# Shaping a nanobody against a bacterial KTSC domain

The target was a bacterial KTSC domain-containing protein, possibly just one domain of it: MEVYMNLGRGSGVAAYEIGQGAITVQFKDGAMYLYNNQSAGQANIIEMQRLARAGQGLNSFISRVVRKAYAEKLR

The starting binder was a nanobody (VHH), numbered here sequentially along its chain: QVQLVESGGGLVQVGGSLRLSCVVSGSISSTYSTGWYRQAPGKRREMVADIFSSGMTSYAGSVKGRFTISRDNAKKTSYLQMNNVKPEDTGVYYCRLIDSRVYWGQGTQVTVSS

In silico complex, binder last:
């Protein structure tokens, strides 16, 4: 897991882990979700990975575009 | 095809130690996380410990200071060292692996006796 820099401030995302065609996102409430190409689509996964590395916009993108398209709720 | 095989479970006395192993077979991403979960009779499966590809670890509060998770990437194996075990540690212990998908092992029974 890598700490999300949260440059936009007020994000609900705490940490992330980037995998091949996948991303695991941990939220500040402790919930963890796996997203992958199959659940969210390759374009969305690429954008999530870019936003995670950039440190802003990830929570907003999940809320508006990805919504509930996770492969699995881990926690 | 990915398979997780747990081993090392069995009977252990209160205060004793036990080491669980989880061997991964098949093709997985070089970037993966793995962890151990447990389920006691009549209870939900709960997180025990996770170890991420970075080597960072996370533990349930009930096992902190007593259990240690580790991994050997060359052997594609994760370990759970259980020290100072308590009766509430009794249950089936499952290995979980996450790369682009989630994989579960079949579980190994741990029974803590007085």
């Amino acid at each position: 897991m890598e700490v999300y820099m949260n440059l936009g401030r007020g994000s609900g995302v705490a940490a992330y882990e980037i995998g091949q065609g996948a991303i695991t996102v941990q939220f500040k409430d402790g919930a963890m979700y796996l997203y992958n190409n199959q659940s969210a689509g390759q374009a969305n996964i690429i954008e999530m990975q870019r936003l995670a590395r950039a440190g802003q916009g990830l929570n907003s993108f999940i809320s508006r575009v990805v919504r509930k398209a996770y492969a699995e709720k881990l926690r | 095809q990915v398979q997780l095989v747990e081993s090392g479970g069995g009977l252990v006395q209160v205060g004793g130690s036990l080491r669980l192993s989880c061997v991964v077979s098949g093709s997985i991403s070089s970037t993966y996380s793995t962890g151990w979960y447990r389920q006691a009779p009549g209870k939900r499966r709960e997180m025990v410990a996770d170890i991420f590809s970075s080597g960072m670890t996370s533990y349930a509060g009930s096992v902190k200071g007593r259990f240690t998770i580790s991994r050997d990437n060359a052997k594609k194996t994760s370990y759970l060292q259980m020290n100072n075990v308590k009766p509430e540690d009794t249950g089936v212990y499952y290995c979980r692996l996450i790369d682009s998908r989630v994989y579960w092992g079949q579980g190994t029974q741990v029974t803590v006796s007085s």

The site was mostly a face of target strands, spanning Glu17 to Gly19, Ala22 to Thr24, Met32, Leu34, Asn36, Glu72, Leu74 and Arg75, with Met1, Gln20 and Gly21 in loops. All structures and binding effects were computed with a model, not measured. Each candidate was built on the best design so far, the baseline, and compared with it. The starting nanobody could not be placed reliably on the target.

## The CDR loops

The first candidate combined Y32F in CDR1 with S100A in CDR3, where neither original residue had a known partner. The pair was expected to leave the complex about as strong as before. Removing the two hydroxyls did not settle the binder's position, and the baseline stayed.

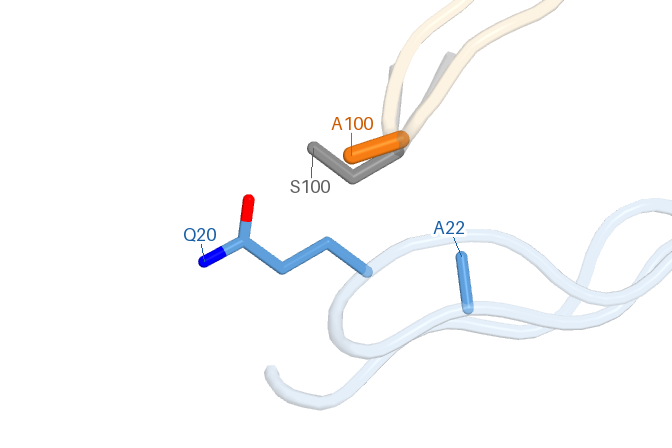
S100A near target Gln20 and Ala22, with the old side chain gray, the new one orange and target residues blue. Here and below, any dashes link polar atoms that lie close in one sampled model; only those that persist from model to model count as bonds in the text.

Next came F52Y, S54P and S58G, all in CDR2 and all without assignable contacts. The predicted verdict was a poorer binder. Its placement remained uncertain, so contacts offered no explanation, though proline and glycine can both alter a loop's preferred shape.

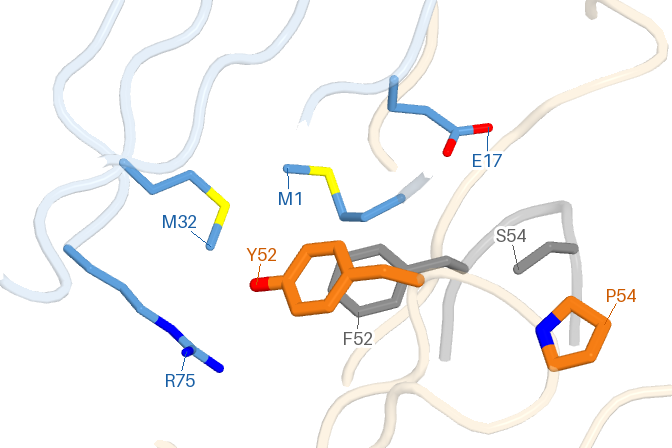
F52Y and S54P near target Met1, Glu17, Met32 and Arg75.

S30D put a negative charge on a CDR1 position with no established partner. Binding was expected to stay level with the baseline. The aspartate gave the binder no definite orientation and was dropped.

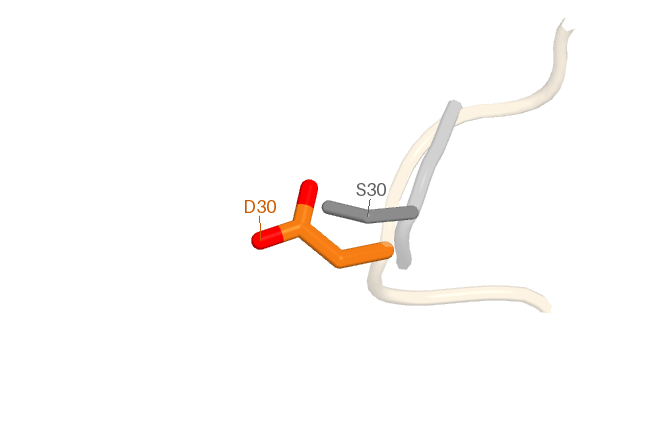
S30D, with no target residue close enough to draw.

F52Y was then tried alone, again from the unplaced start. In silico, affinity was on par with the baseline. Tyr52 did rest against target Met1, but the edit was not kept. Its neutrality suggested that the earlier CDR2 loss involved S54P or S58G.

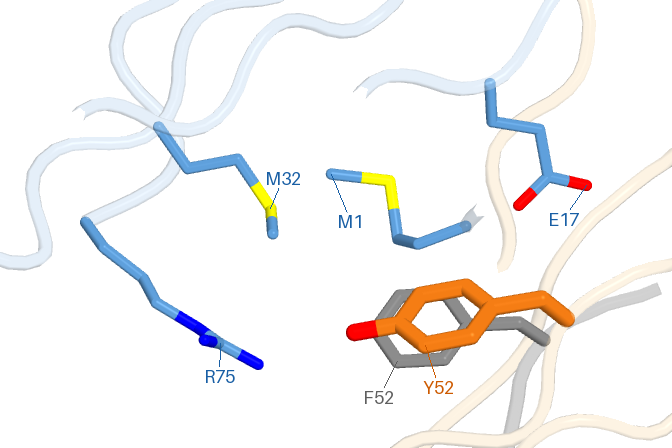
F52Y near target Met1, Glu17, Met32 and Arg75.

S30H, Y32F and S58D changed three residues that still lacked defined contacts. In the model they favored complex formation, and this candidate became the baseline. Binder Asp58 lay against target Arg75 and formed a salt bridge with it, His30 grazed target Gln20, and Phe32 had no consistent partner. The charge pair was a plausible anchor, although the gain belonged to the three edits together.

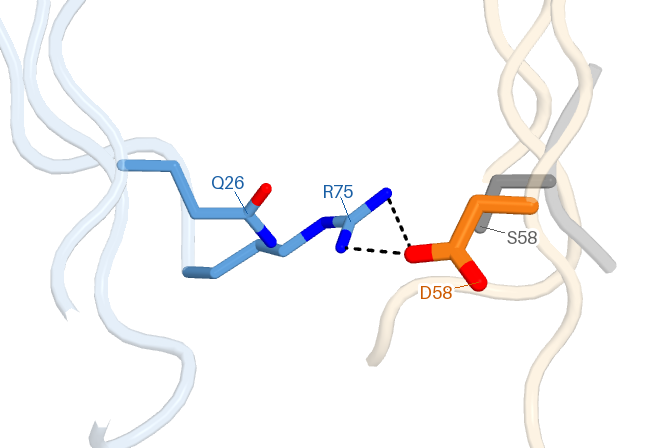
S58D with target Gln26 and Arg75.

## Around target Met32, Asn36 and the C-terminus

F32W, F52L and S54T followed. Binder Phe32 had no lasting contact, Phe52 sat against target Met1 and Met32, and Ser54 brushed Met1 and Glu17. The prediction was looser binding. The binder lost its defined position, perhaps because leucine covered the methionines less well or tryptophan was too bulky at 32.

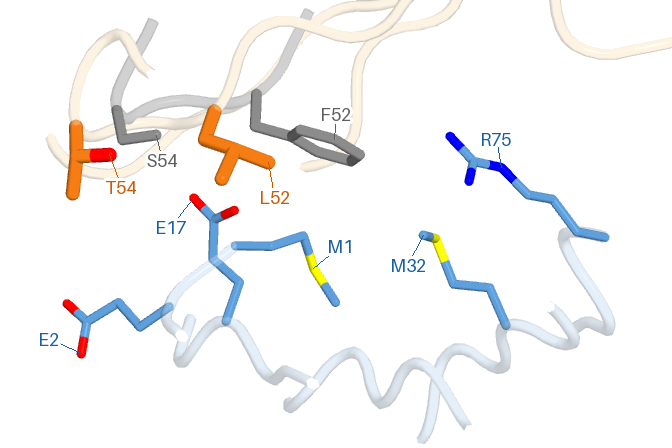
F52L and S54T near target Met1, Glu2, Glu17, Met32 and Arg75.

Another candidate carried H30S, D50E and F52W. Binder His30 had skimmed target Gln20, Asp50 had paired with Arg75, and Phe52 had covered Met1 and Met32. The complex was expected to be about as strong, and the baseline stood. Glu50 kept the salt bridge and Trp52 reached further, to target Glu17 and Thr24, while Ser30 had no stable partner. However, binder Tyr37 and Trp104 lost hydrogen bonds to the target's Leu74 backbone and Glu72, respectively, and Asp58 lost its packing against Arg75. Gains and losses may have cancelled.

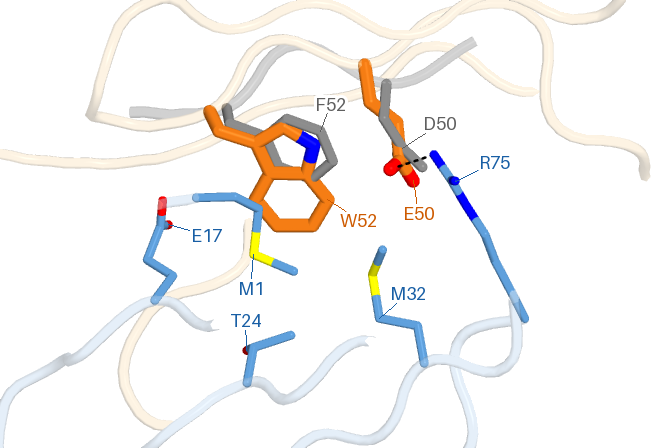
F52W and D50E near target Met1, Glu17, Thr24, Met32 and Arg75.

S100A was tested alone, at a serine whose backbone hydrogen-bonded to target Asn36. The modelled verdict was an equivalent binder, and the edit was set aside. Alanine kept that bond, as a main-chain interaction would allow. Binder Trp104 lost its bond to target Glu72 at no evident cost.

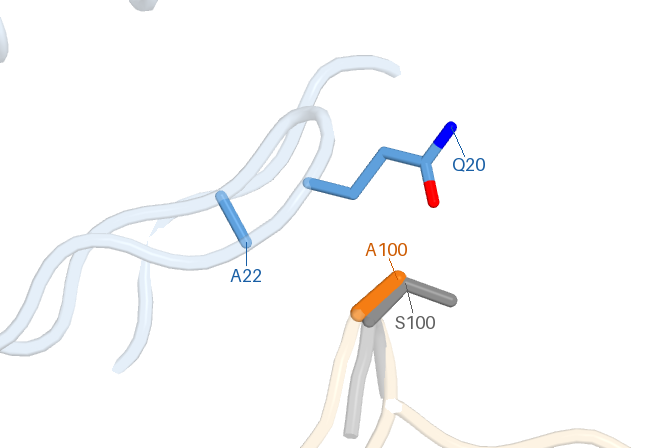
S100A near target Gln20 and Ala22.

T31I and D50Q replaced a CDR1 threonine with no regular contact and a CDR2 aspartate that bridged to target Arg75. Binding was expected to increase, and both edits entered the baseline. The nanobody shifted on the target. Gln50 now hydrogen-bonded to the backbone of target Leu74, and Ile31 lightly touched Glu17. Binder His30 gained packing and a hydrogen bond with Glu17, and Phe32 settled against target Ala22. The binder's Tyr37 and Trp104 hydrogen bonds disappeared, as did Phe52's packing on Met1. Giving up a salt bridge was apparently affordable, perhaps because Asp58 still served Arg75 and CDR1 sat better.

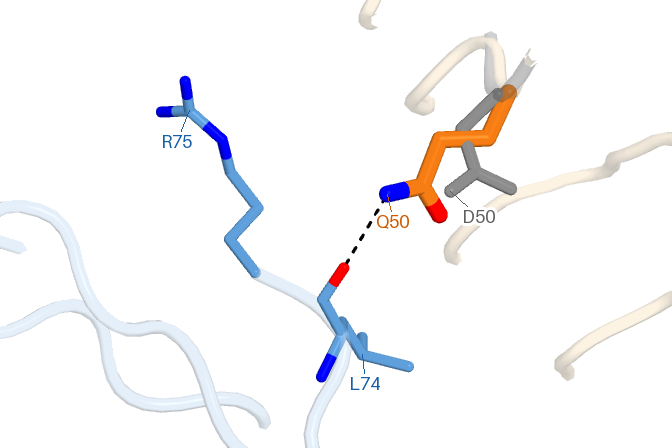
D50Q with target Leu74 and Arg75, the two binders superposed.

## The charged contacts and the rim

D58W and R101Q altered the binder aspartate paired with target Arg75 and a CDR3 arginine that just reached Asn36. Computed affinity fell far below the baseline. No reliable binding arrangement remained. Losing the salt bridge was the likelier cause, since tryptophan offers no countercharge, but the edits were not separated.

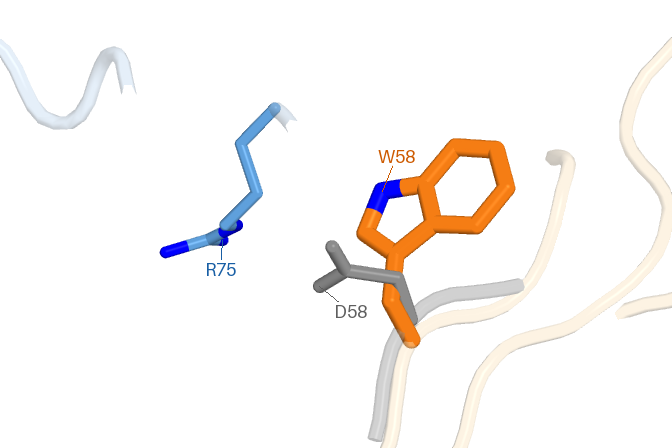
D58W superposed on the baseline complex beside target Arg75.

R96F exchanged the CDR3 arginine that formed a salt bridge with target Glu72. In the model it strongly disfavored complex formation, and the binder could no longer be placed. This single edit showed that position 96 mattered, probably because a phenyl ring leaves the target's carboxylate without a charged or polar partner.

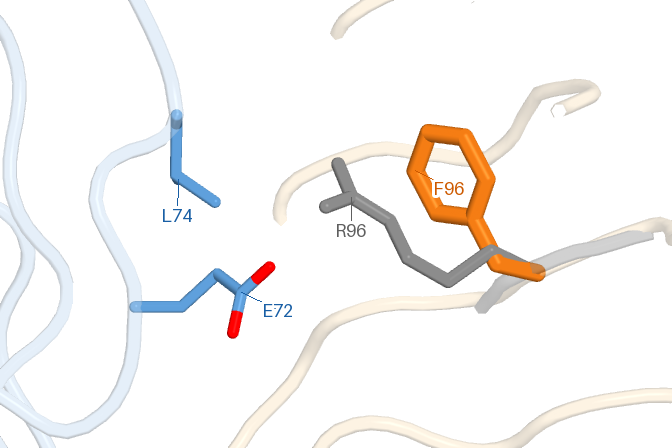
R96F superposed on the baseline complex beside target Glu72 and Leu74.

S29H and Q50V changed a binder serine that grazed target Gln20 and the glutamine bonded to the Leu74 backbone. Looser binding was predicted. His29 gained packing and a hydrogen bond with Gln20, but Val50, which has no polar side-chain group, lost steady contact. The new bond at the rim apparently did not repay that loss.

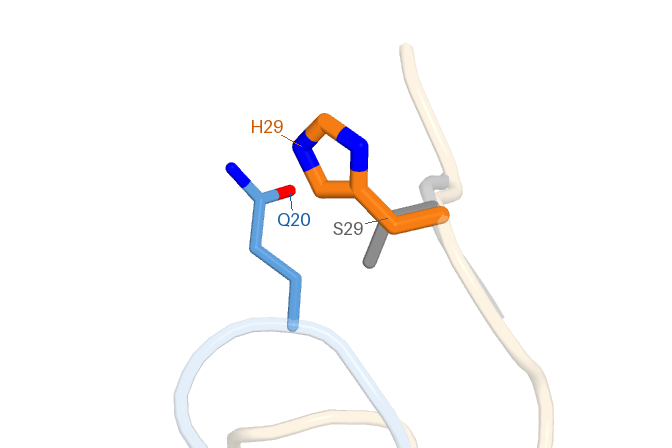
S29H with target Gln20.

## The surface around target Leu34

D99T edited a CDR3 aspartate that made only glancing contact with target Leu34. It was expected to strengthen the complex greatly, and it joined the baseline. Thr99 touched Leu34 just as lightly, and binder Phe32 even lost its packing on target Gly19, so the contacts did not explain the gain. Removing an unpaired charge beside a hydrophobic surface may have helped, or the β-branched threonine may have steadied the loop.

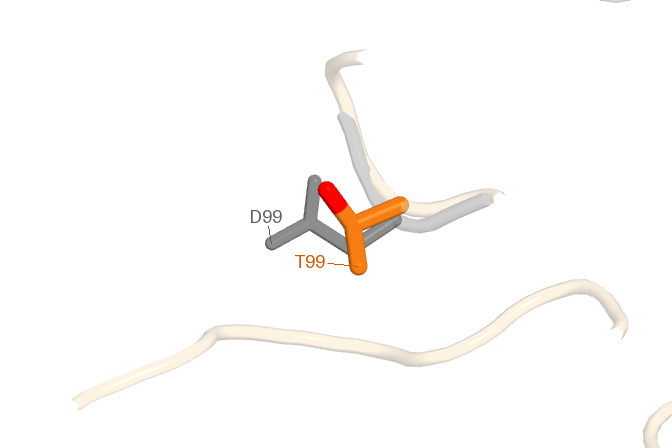
D99T, with no target residue close enough to draw.

F32V shrank the CDR1 ring that now lay across target Glu17, Ile18, Ala22, Thr24 and Leu34. The predicted verdict was a severely impaired binder. Val32 merely brushed target Glu17, Thr24 and Leu74, and binder Ile98 lost its packing against Leu34. Valine was hydrophobic but apparently too small to fill the space and support its neighbor.

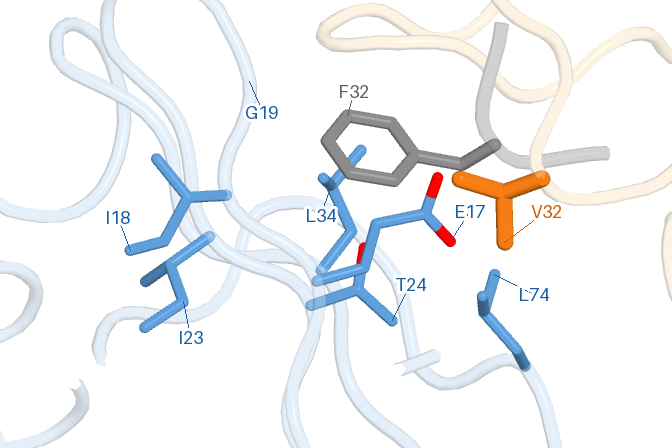
F32V among target Glu17, Ile18, Gly19, Ile23, Thr24, Leu34 and Leu74.

S54Y, S100R and V102P came together. Binder Ser54 had skimmed target Met1, the Ser100 backbone had bonded to Asn36, and Val102 had rested on Glu72. Binding was expected to drop sharply. Tyr54 gained packing on target Met1 and Met32, and Arg100 reached Gly21 while keeping the backbone bond. But Pro102 scarcely met Glu72, and binder Ile98 again came off Leu34. Proline may have distorted CDR3, outweighing the added contacts.

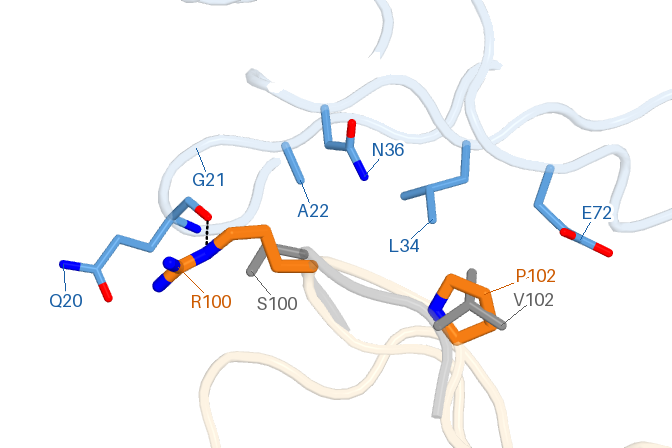
S100R and V102P near target Gln20, Gly21, Ala22, Leu34, Asn36 and Glu72.

S29R, I31R and I98V replaced two binder residues in light contact with target Gln20 and Glu17, respectively, and an isoleucine seated on Leu34 and Leu74. In silico, affinity declined. Arg29 lay against Gln20 and hydrogen-bonded to it, and binder Phe32 regained target Gly19, but Arg31 formed no salt bridge with Glu17. Val98, one carbon shorter, held only Leu74, a plausible source of the loss.

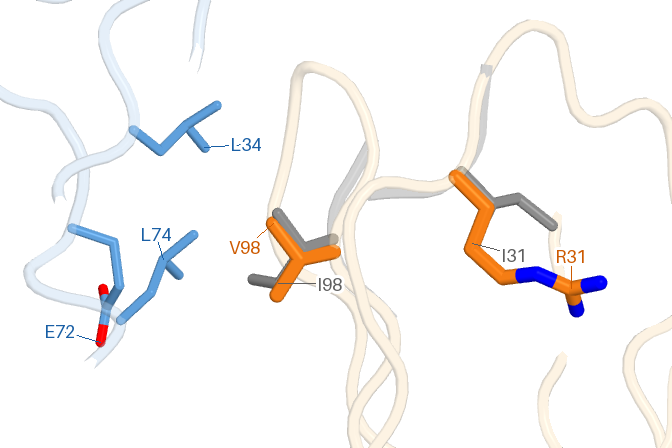
I98V and I31R, with target Leu34, Glu72 and Leu74.

H30Y, I98Y and T99Y introduced tyrosines at three binder positions. His30 had bonded to target Glu17 and covered Glu17 and Gly19, Ile98 had spanned Leu34 and Leu74, and Thr99 had grazed Leu34. The model strongly disfavored this complex and found no dependable placement. The larger rings may have crowded a close fit, though none could be singled out.

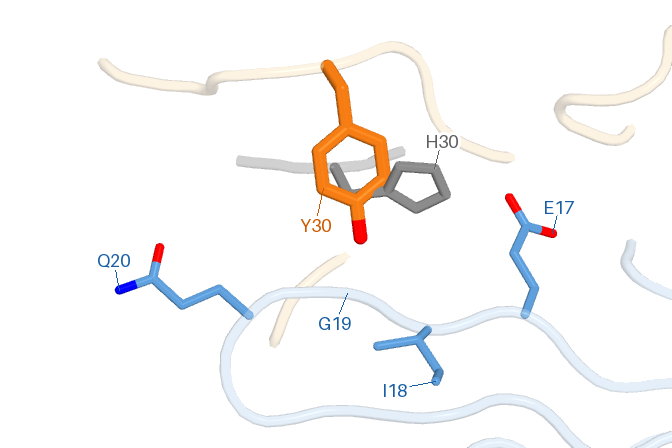
H30Y superposed on the baseline complex near target Glu17, Ile18, Gly19 and Gln20.

F52W, M56I and T99G altered the binder's ring against target Met32, Leu74 and Arg75, its methionine along Arg75, and its threonine beside Leu34. Much looser binding was predicted. Trp52 kept the same partners and Gly99 still skimmed Leu34, while Ile56 largely withdrew from Arg75. That lost packing, or extra CDR3 flexibility from glycine, could have been responsible.

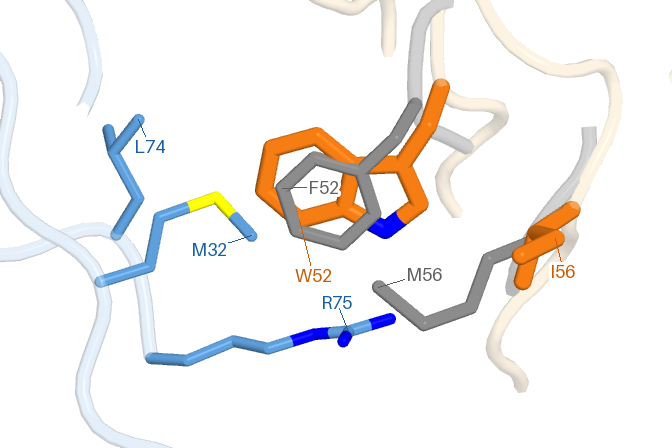
F52W and M56I with target Met32, Leu74 and Arg75.

## What this target wants

The best design carried S30H, T31I, Y32F, D50Q, S58D and D99T. It had a confidently modelled interface and was predicted to bind far better than the start.

Its sequence was: QVQLVESGGGLVQVGGSLRLSCVVSGSISHIFSTGWYRQAPGKRREMVAQIFSSGMTDYAGSVKGRFTISRDNAKKTSYLQMNNVKPEDTGVYYCRLITSRVYWGQGTQVTVSS

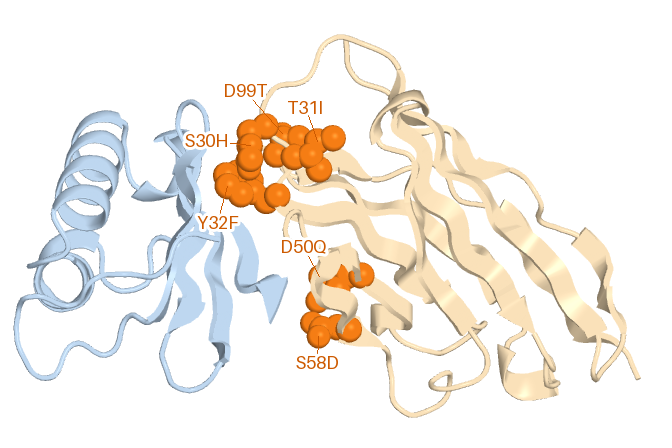
The final complex, with the target pale blue, the binder pale orange and side chains that differ from the start as orange spheres.

The predictions favored a hydrophobic center on the target's strands. Binder Phe32 covered the patch from Glu17 to Leu34, Ile98 spanned Leu34 and Leu74, and an aromatic ring at 52 met Met32, Leu74 and Arg75.

Around that center, they favored matched charges and hydrogen bonds. Binder Arg96 paired with target Glu72, with Val102 alongside, and Asp58 paired with Arg75, supported by Met56. Binder His30 and Ser53 bonded to target Glu17, neutral Gln50 to the Leu74 backbone, and the main chain at 100 to Asn36. At binder position 99, threonine was strongly preferred to aspartate.

The clearest things to avoid, from single edits, were shrinking binder Phe32 to valine and replacing Arg96 with a hydrophobic ring. Combined edits also argued against removing Asp58, shortening Ile98, making position 50 nonpolar, and putting proline, glycine or extra tyrosines into CDR3. Added contacts with target Gln20 or Met1 never made up for accompanying losses in the predicted interface.